The target is the outer-membrane lipoprotein carrier protein from a Myxococcales bacterium.

Target sequence: MNAFAALLIALCAPLAAPGDPGAAPAATPPPAATPPPAATPSPAEPDVRAVIDGIQKFYATATDLKASFTQTYTYKVYGRSQVSKGTVFFKKPRMMRWDYRAPAPKVFVADGRTLWVYEPDENQAFKRDLTSSQLPVALTFMSGEGRLEDEFDAKLLPSKDDRWRVELIPKRDEGDYKSLVLVVDRDTSEVRASTVVDPVGNTNEVVFSGVQTNTGLPENGFRFTPPAGVRVIAEGK

Starting minibinder sequence: DIDEVEEFIEDFFDEYSPNSFYAFVVYSYLMRKYKDSEEFRELFDEYFPESAYGYLGFFINIRLFFSIFFS

Predicted starting complex, target first:
């Protein structure tokens, strides 16, 4: 059975949190343990909705953003990882750019209308109109529904450091991933890392560092013209 | 039928690198179209590299951050 076949059969079966069953019995009404869902939340642990609202407020105040990233893709079935590094840029409205530098150069850039994916090692540039009504599902990142709580069920995971961990489970099961896990800065509500978990346990983690907001990124940094001699693949509407 | 899809994949890789982004777009389309067939999924795993799986997770991450930043 290949890894993808397992994807379609596997239900998300989160490990029961070690503290979960201990709440049910018995002799000790352990106190710091989370009580039944109807109970008043612990003062030391926020409502996950408040964490989500904080994230959305942090990014709502940014007009542009620049960060370094490290992406680690772990192939659980094959027992290996691949690490990629680069710089990411966002600018309102609807502009983004990801510049991969290592191990191989590649550029993903969208100006709110056109996506370009430039792969110099392949001598190729892929072009797609993001305003098309017949956009392939893989390229529907601009059609997001807006609010995280409208797209995901969220819960706060246990954390042993100074950051919150939020699990997001998509409300619509399209079969391409099981969950997202966000690592959130407690003080700023900035997302420090995001990990996609697929149904068989492969992970794609992106860690951000050196985050700068509102630095006045120029709009022309989000335009792309393929170099001479580059093969352009245009998938029209 | 599966033989026609295999011929398409072979013809596609005569022209396009399996490691390219365009190969991922094709992979994503095929996996969605034939999501209920183990036979087709085994075919796709034979031809498409592990890098195709990596792009899927990357674009899910992009969709998240696009939603957060622009909404």
């Amino acid at each position: 059975m290949n890894a993808f076949a397992a994807l379609l059969i596997a239900l998300c079966a989160p490990l029961a949190a070690p503290g979960d069953p201990g709440a049910a019995p018995a002799a000790t009404p352990p106190p710091a343990a989370t009580p039944p869902p109807a109970a008043t939340p612990s003062p030391a642990e926020p409502d996950v909705r408040a964490v989500i609202d904080g994230i959305q407020k942090f990014y709502a105040t940014a007009t542009d953003l620049k960060a370094s990233f490290t992406q680690t893709y772990t192939y659980k079935v094959y027992g290996r990882s691949q690490v990629s590094k680069g710089t990411v840029f966002f600018k309102k409205p609807r502009m983004m750019r990801w510049d991969y530098r290592a191990p191989a150069p590649k550029v993903f850039v969208a100006d709110g209308r056109t996506l370009w994916v430039y792969e110099p090692d392949e001598n190729q540039a892929f072009k797609r109109d993001l305003t098309s009504s017949q956009l392939p599902v893989a390229l529907t990142f601009m059609s997001g529904e807006g609010r995280l709580e409208d797209e995901f069920d969220a819960k706060l995971l246990p954390s042993k450091d100074d950051r919150w961990r939020v699990e997001l489970i998509p409300k619509r099961d399209e079969g391409d991933y099981k969950s997202l896990v966000l690592v959130v800065d407690r003080d700023t509500s900035e997302v420090r890392a995001s990990t996609v978990v697929d149904p068989v346990g492969n992970t794609n983690e992106v860690v951000f560092s050196g985050v700068q907001t509102n630095t006045g990124l120029p709009e022309n940094g989000f335009r792309f013209t393929p170099p001479a001699g580059v093969r352009v693949i245009a998938e029209g509407k | 039928d599966i033989d026609e899809v295999e011929e398409f994949i072979e013809d596609f890789f005569d022209e396009y690198s399996p490691n390219s982004f365009y190969a991922f777009v094709v992979y994503s389309y095929l996996m969605r179209k034939y999501k209920d067939s183990e036979e087709f999924r085994e075919l796709f795993d034979e031809y498409f590299p592990e890098s195709a799986y990596g792009y899927l997770g990357f674009f899910i991450n992009i969709r998240l951050f696009f939603s957060i930043f622009f909404s």

All structures and outcomes here are computed rather than measured, with each design judged at its predicted interface.

The first variant puts isoleucine in place of the binder's Phe65, a fourth-helix residue that rests against the target's Val191, Ser194 and Phe208. The substitution is predicted to be tolerated, and the starting design remains the baseline. Isoleucine keeps the contact with target Phe208 and reaches Phe90 and Trp98, suggesting that a smaller nonpolar group can find other partners in this pocket.

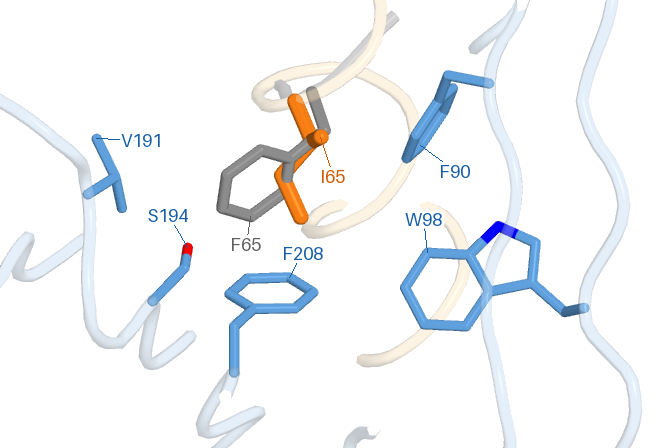
Isoleucine (orange) in place of binder Phe65 (gray), with target Phe90, Trp98, Val191, Ser194 and Phe208 in blue. Throughout, dashed lines are the polar contacts of just the one model drawn; the text follows the consensus of the predictions, so the two can differ.

Next come arginine in place of Tyr16, tyrosine in place of Met31 and leucine in place of Glu50. In the binder, loop residue Tyr16 touches target Arg231 and Ile233, Met31 has no stable partner, and Glu50 meets target Tyr75 and forms a salt bridge with Arg80. The combination is predicted to be damaging and is dropped. Arg16 brings a positive charge close to target Arg231, while Leu50 touches target Tyr73 and Tyr75 but cannot keep the salt bridge. Either electrostatic change could contribute.

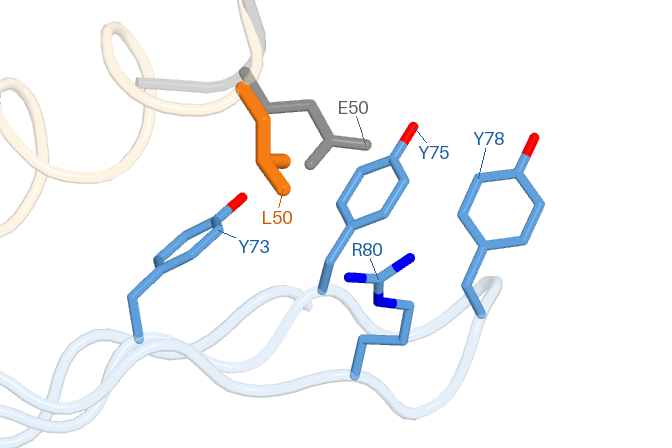
Leucine in place of binder Glu50, with target Tyr73, Tyr75 and Arg80.

Serine in place of Met31 alters that partnerless second-helix position alone. It is predicted to be tolerated, leaving the baseline as it is. Serine finds no lasting contact either, so the position probably matters little to the interface.

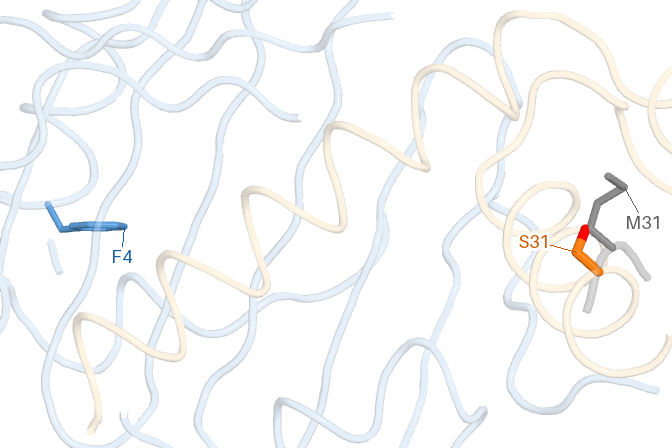
Serine in place of binder Met31, with target Phe4.

Near the binder's C-terminus, asparagine in place of Phe70 removes a ring that lies along the target from Phe90 to Met95. This variant is predicted to be tolerated but is not adopted. Asparagine touches target Arg94 and hydrogen-bonds to its backbone, which may offset the lost packing.

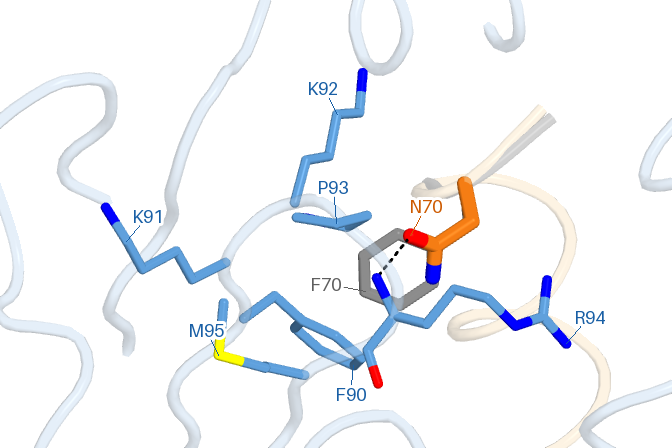
Asparagine in place of binder Phe70, with target Phe90 through Met95.

Another variant combines isoleucine in place of Phe44, lysine in place of Tyr53 and glutamine in place of Asn61. The binder's Phe44 has no consistent target contact, and Tyr53 only grazes target Tyr73. Asn61, on the fourth helix, lies against target Val196 and hydrogen-bonds to Ser194 and the backbone of Asn204. Together the substitutions are predicted to be advantageous, and all three enter the baseline.

Gln61 hydrogen-bonds to both the backbone and the side chain of target Ser194 and Asn204, and extends its packing to Val206. Its extra methylene plausibly brings the amide within better reach of these strands. The binder's Ile44 and Lys53 make no stable contacts, which points toward glutamine, although no variant isolates its effect.

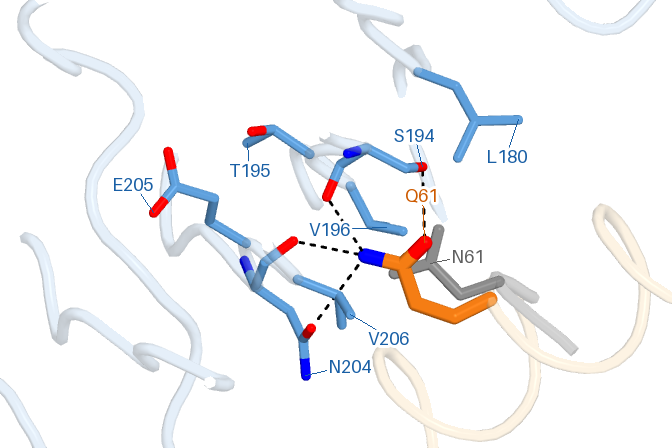
Glutamine in place of binder Asn61, with target Ser194, Val196, Asn204 and Val206.

Lysine in place of Arg63 changes a fourth-helix residue that leans on target Phe141. The exchange is predicted to be tolerated, and the baseline keeps arginine. Lysine meets the same ring, presumably because it offers a similar aliphatic stem.

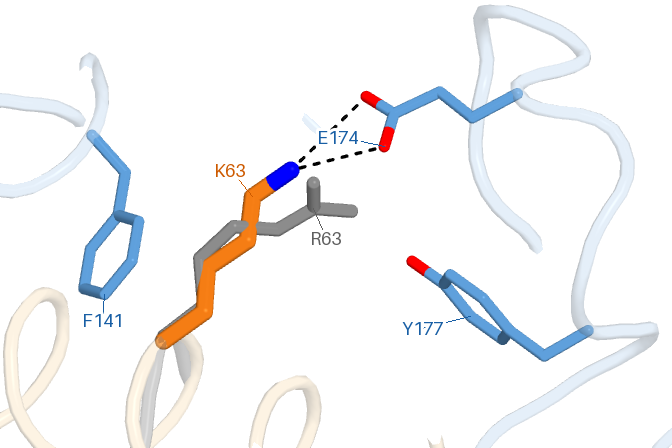
Lysine in place of binder Arg63, with target Phe141, Glu174 and Tyr177.

On the binder's third helix, asparagine in place of Asp45 neutralizes a residue with no regular target partner. This too is predicted to be tolerated, without changing the baseline. Asparagine likewise stays out of the interface.

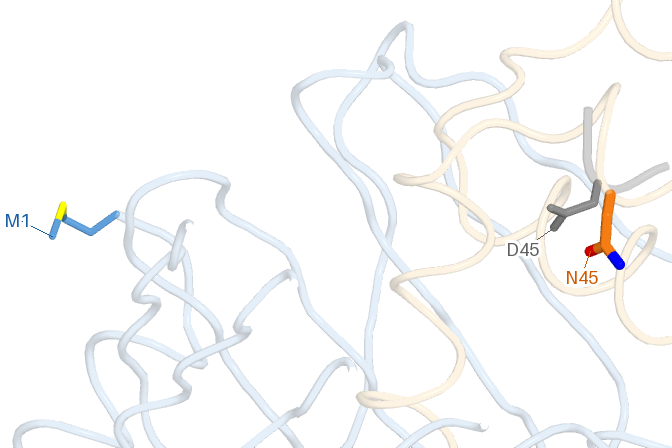
Asparagine in place of binder Asp45, with target Met1.

Proline in place of Ser20 alters a binder loop residue that can hydrogen-bond to target Gln124. The variant is predicted to be tolerated and is not carried forward. Proline has no lasting contact, and the binder shifts, gaining contact between its Asn19 and target Phe126 while its Glu15 and Tyr16 lose interactions with target Arg231. The gains and losses may roughly cancel.

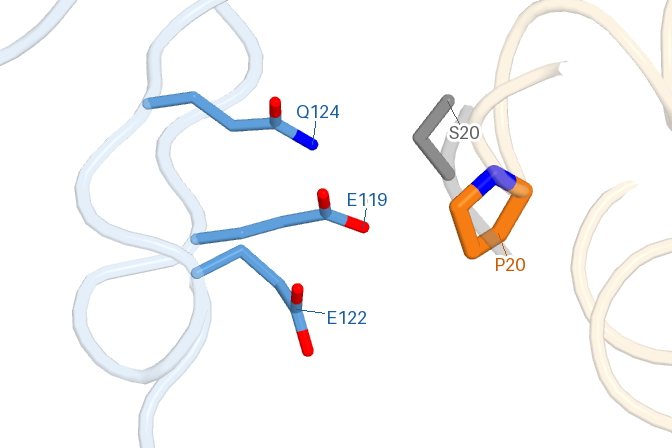
Proline in place of binder Ser20, with target Glu119, Glu122 and Gln124.

Arginine in place of Tyr16 now accompanies tyrosine in place of Lys53 and phenylalanine in place of Arg63. In the baseline, Tyr16 touches target Arg231 and Ile233, Lys53 has no stable partner, and Arg63 touches target Phe141. Predicted to be severely damaging, the set is discarded. The binder moves, with Arg16 again near target Arg231, Tyr53 brushing target Tyr73, and Phe63 against target Phe141 and Met142. Charge repulsion is a suspect in both Arg16 variants, but neither separates it from the accompanying substitutions.

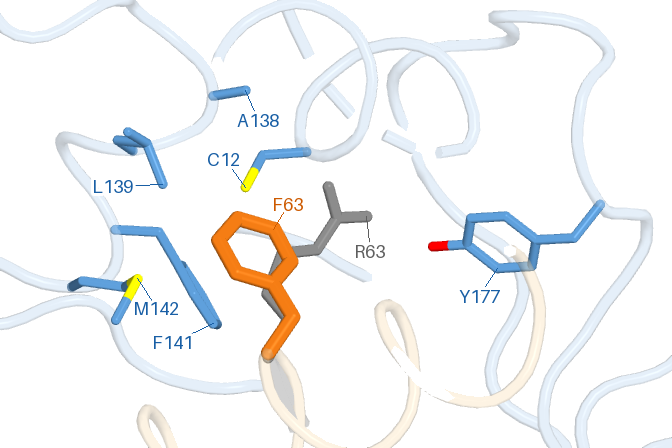
Phenylalanine in place of binder Arg63, with target Phe141 and Met142.

Methionine in place of Phe59 replaces a fourth-helix ring that contacts target Phe108, Ala138, Leu139 and Phe141. This substitution is predicted to be advantageous and joins the baseline. Methionine retains only target Phe141, while the binder's Arg63 gains a salt bridge to target Glu151. A slimmer, flexible side chain may let the helix settle more comfortably, though methionine's own contacts do not explain the gain.

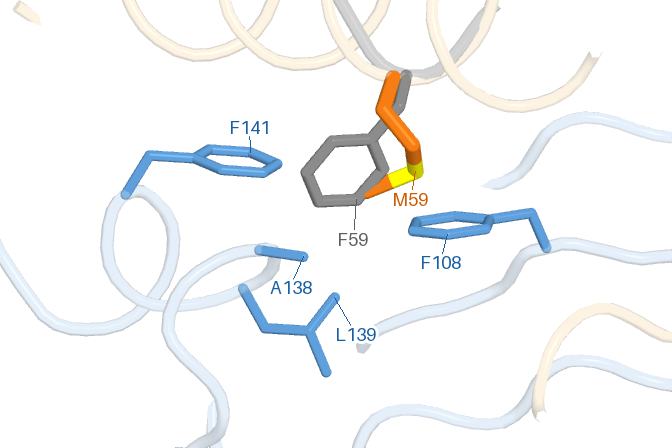
Methionine in place of binder Phe59, with target Phe108, Ala138, Leu139 and Phe141.

The next variant carries lysine in place of Asn19, glutamate in place of Arg32 and lysine in place of Ser67. The binder's Asn19 skims target Glu119 and Glu122, Arg32 rests on target Val137, and Ser67 hydrogen-bonds to the backbone of target Gly146. The trio is predicted to be tolerated, and the baseline stands. Lys67 bonds to the target backbone from Gly144 to Arg147 and pairs with Glu151, while the binder's Lys19 and Glu32 make only glancing contacts. Losses elsewhere, including binder Ile62 against target Trp98 and Phe108, may offset the new bonds.

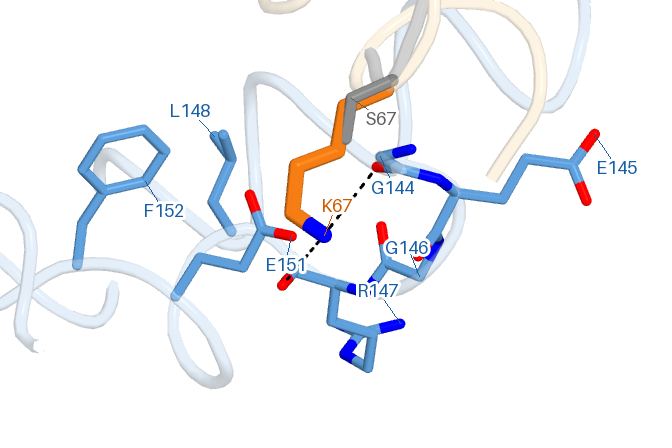
Lysine in place of binder Ser67, with target Gly144 through Leu148 and Glu151.

Lysine in place of both Asn19 and Ser67 recurs, this time with valine in place of Ile68, which touches target Tyr59 and Leu148. Again the variant is predicted to be tolerated and is not kept. Valine preserves those contacts, and Lys67 once more reaches the target's loop backbone and Glu151. Such polar bonds may do little more than repay the cost of displacing water.

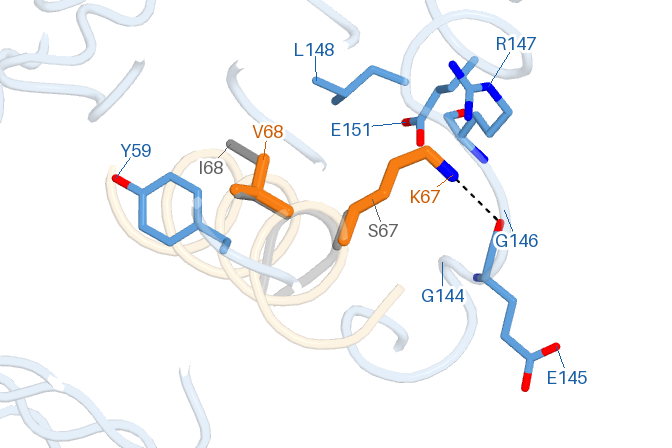
Lysine and valine in place of binder Ser67 and Ile68, with target Tyr59, Arg147, Leu148 and Glu151.

Threonine in place of Leu56 puts a smaller, polar group where the fourth helix meets target Asp176. It is predicted to be tolerated, with no change of baseline. The contact persists, so it apparently does not depend on leucine's bulk.

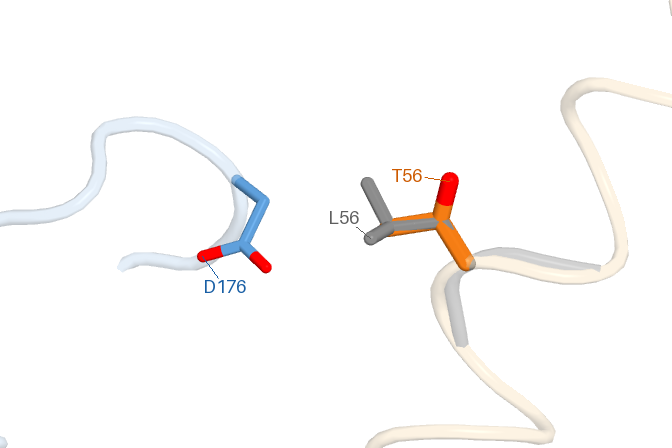
Threonine in place of binder Leu56, with target Asp176.

Lysine then goes in place of each of the binder's Ser20, Glu50 and Ile62. Ser20 lightly touches target Glu119, Glu122 and Gln124, Glu50 now only grazes target Tyr75, and Ile62 nestles among target Met96, Trp98, Phe108 and Phe141. The result is predicted to be severely damaging and is set aside.

Lys20 forms a salt bridge with target Glu122, but Lys50 approaches the like-charged target Arg80, and Lys62 lies against target Trp98 and Phe108 with a hydrogen bond to Tyr100. The binder also shifts and loses contacts with target Arg231. Burying a charge in a nonpolar pocket is a likely cost, though it is not tested alone.

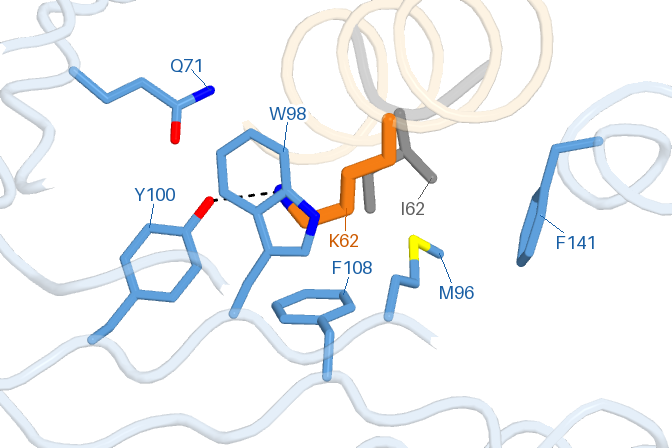
Lysine in place of binder Ile62, with target Met96, Trp98, Tyr100, Phe108 and Phe141.

A further variant has tryptophan in place of Glu15, asparagine in place of Phe65 and glutamine in place of Ser71. The binder's Glu15 forms a salt bridge and a backbone hydrogen bond with target Arg231, Phe65 contacts target Phe90, Val191, Ser194 and Phe208, and Ser71 brushes target Gly146. These changes are predicted to be tolerated but are not adopted. Trp15 keeps the backbone bond, Gln71 reaches target Gln56, and Asn65 hydrogen-bonds to target Ser194 while touching Phe90, Trp98 and Phe208. That hydroxyl partner may help the pocket accept a neutral amide.

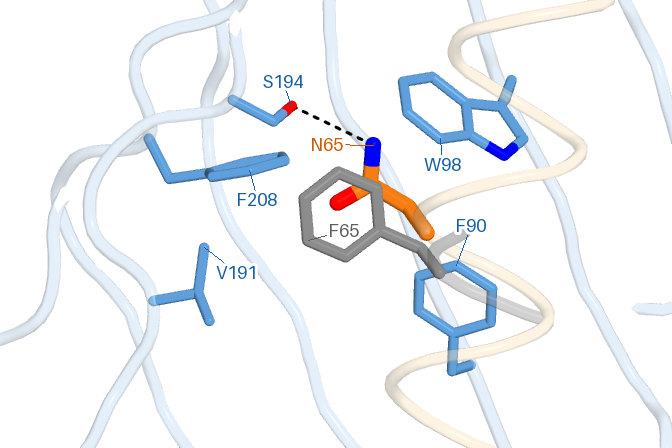
Asparagine in place of binder Phe65, with target Phe90, Trp98, Ser194 and Phe208.

Valine in place of the binder's Ile68, beside target Tyr59 and Leu148, now appears alone. It is predicted to be tolerated, and isoleucine stays. Both contacts survive, suggesting that the extra carbon is dispensable.

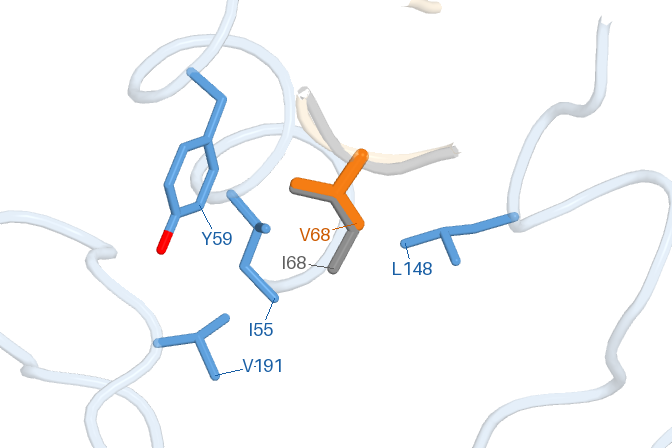
Valine in place of binder Ile68, with target Tyr59 and Leu148.

Three binder rings change together, with tyrosine in place of Phe21, leucine in place of Phe66 and valine in place of Phe69. On the second helix, Phe21 meets target Phe108, Val117 and Phe126. On the fourth, Phe66 meets target Arg94, Met96, Phe141 and Met142, while Phe69 spans target Tyr59, Ala62, Asp64, Leu65 and Phe90 through Lys92. The variant is predicted to be damaging and is dropped.

The binder repositions, and although Tyr21 keeps the same partners, Leu66 retains only target Met96 and Met142. Val69 touches target Tyr59 and Phe90, with a backbone bond to Lys92. Reduced packing by the smaller side chains is the likeliest cause, but their shares are unknown.

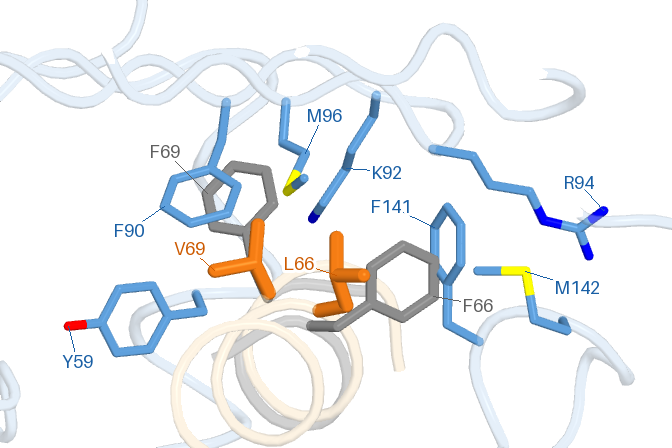
Leucine and valine in place of binder Phe66 and Phe69, with target Tyr59, Phe90, Met96, Phe141 and Met142.

Glutamate in place of Ser17 changes a binder loop residue that hydrogen-bonds to target Glu122. The substitution is predicted to be tolerated, and the baseline holds. It trades that bond for neighboring negative charges, and the contacts do not explain why this costs so little.

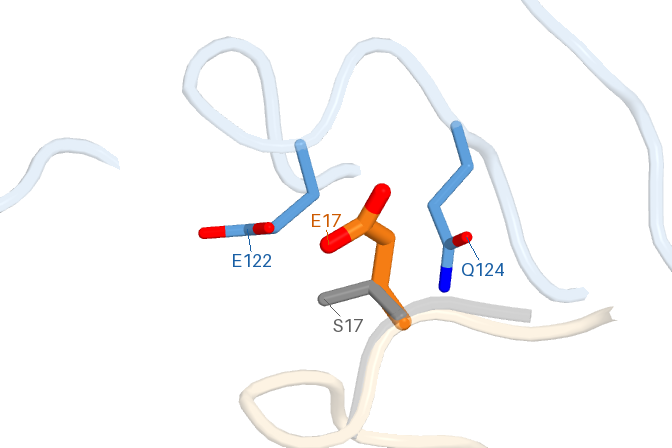
Glutamate in place of binder Ser17, with target Glu122 and Gln124.

The best design overall carries isoleucine in place of Phe44, lysine in place of Tyr53, methionine in place of Phe59 and glutamine in place of Asn61. It is predicted to be far better than the start, and its interface is modelled with confidence.

Final sequence: DIDEVEEFIEDFFDEYSPNSFYAFVVYSYLMRKYKDSEEFRELIDEYFPESAKGYLGFMIQIRLFFSIFFS

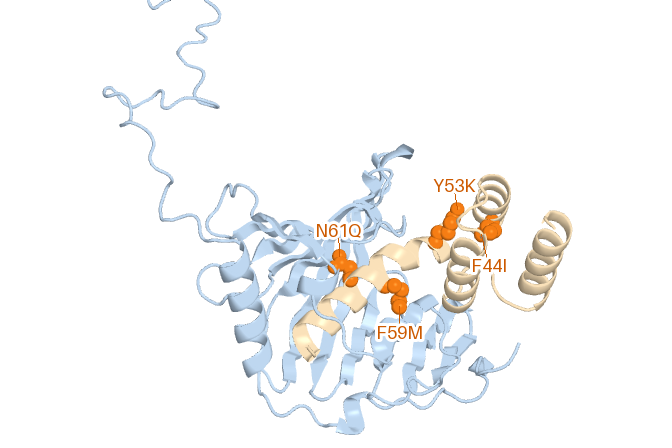
The final complex, with the target pale blue, the binder pale orange and side chains that differ from the start as orange spheres.

The predictions favor a binder whose fourth helix lays nonpolar side chains against the target's aromatic and methionine residues. The binder's Phe58, Ile62, Phe66 and Phe69 supply much of this packing, supported by Phe21, Tyr22 and Val25 around target Phe126. Flexible methionine is favored over phenylalanine at binder position 59, the only gain traced to a single substitution. Glutamine at 61, bonding to target Ser194 and Asn204, is probably worth keeping too. Binder positions 31, 45, 56, 65, 67, 68 and 70 accept the alternatives tried in tolerated variants, and extra polar bonds from 67 bring no evident benefit.

The features to avoid are inferred from combined substitutions: a charge at binder position 62, smaller side chains at 66 and 69 together, and positive residues at 16 or 50, facing the target's Arg231 and Arg80.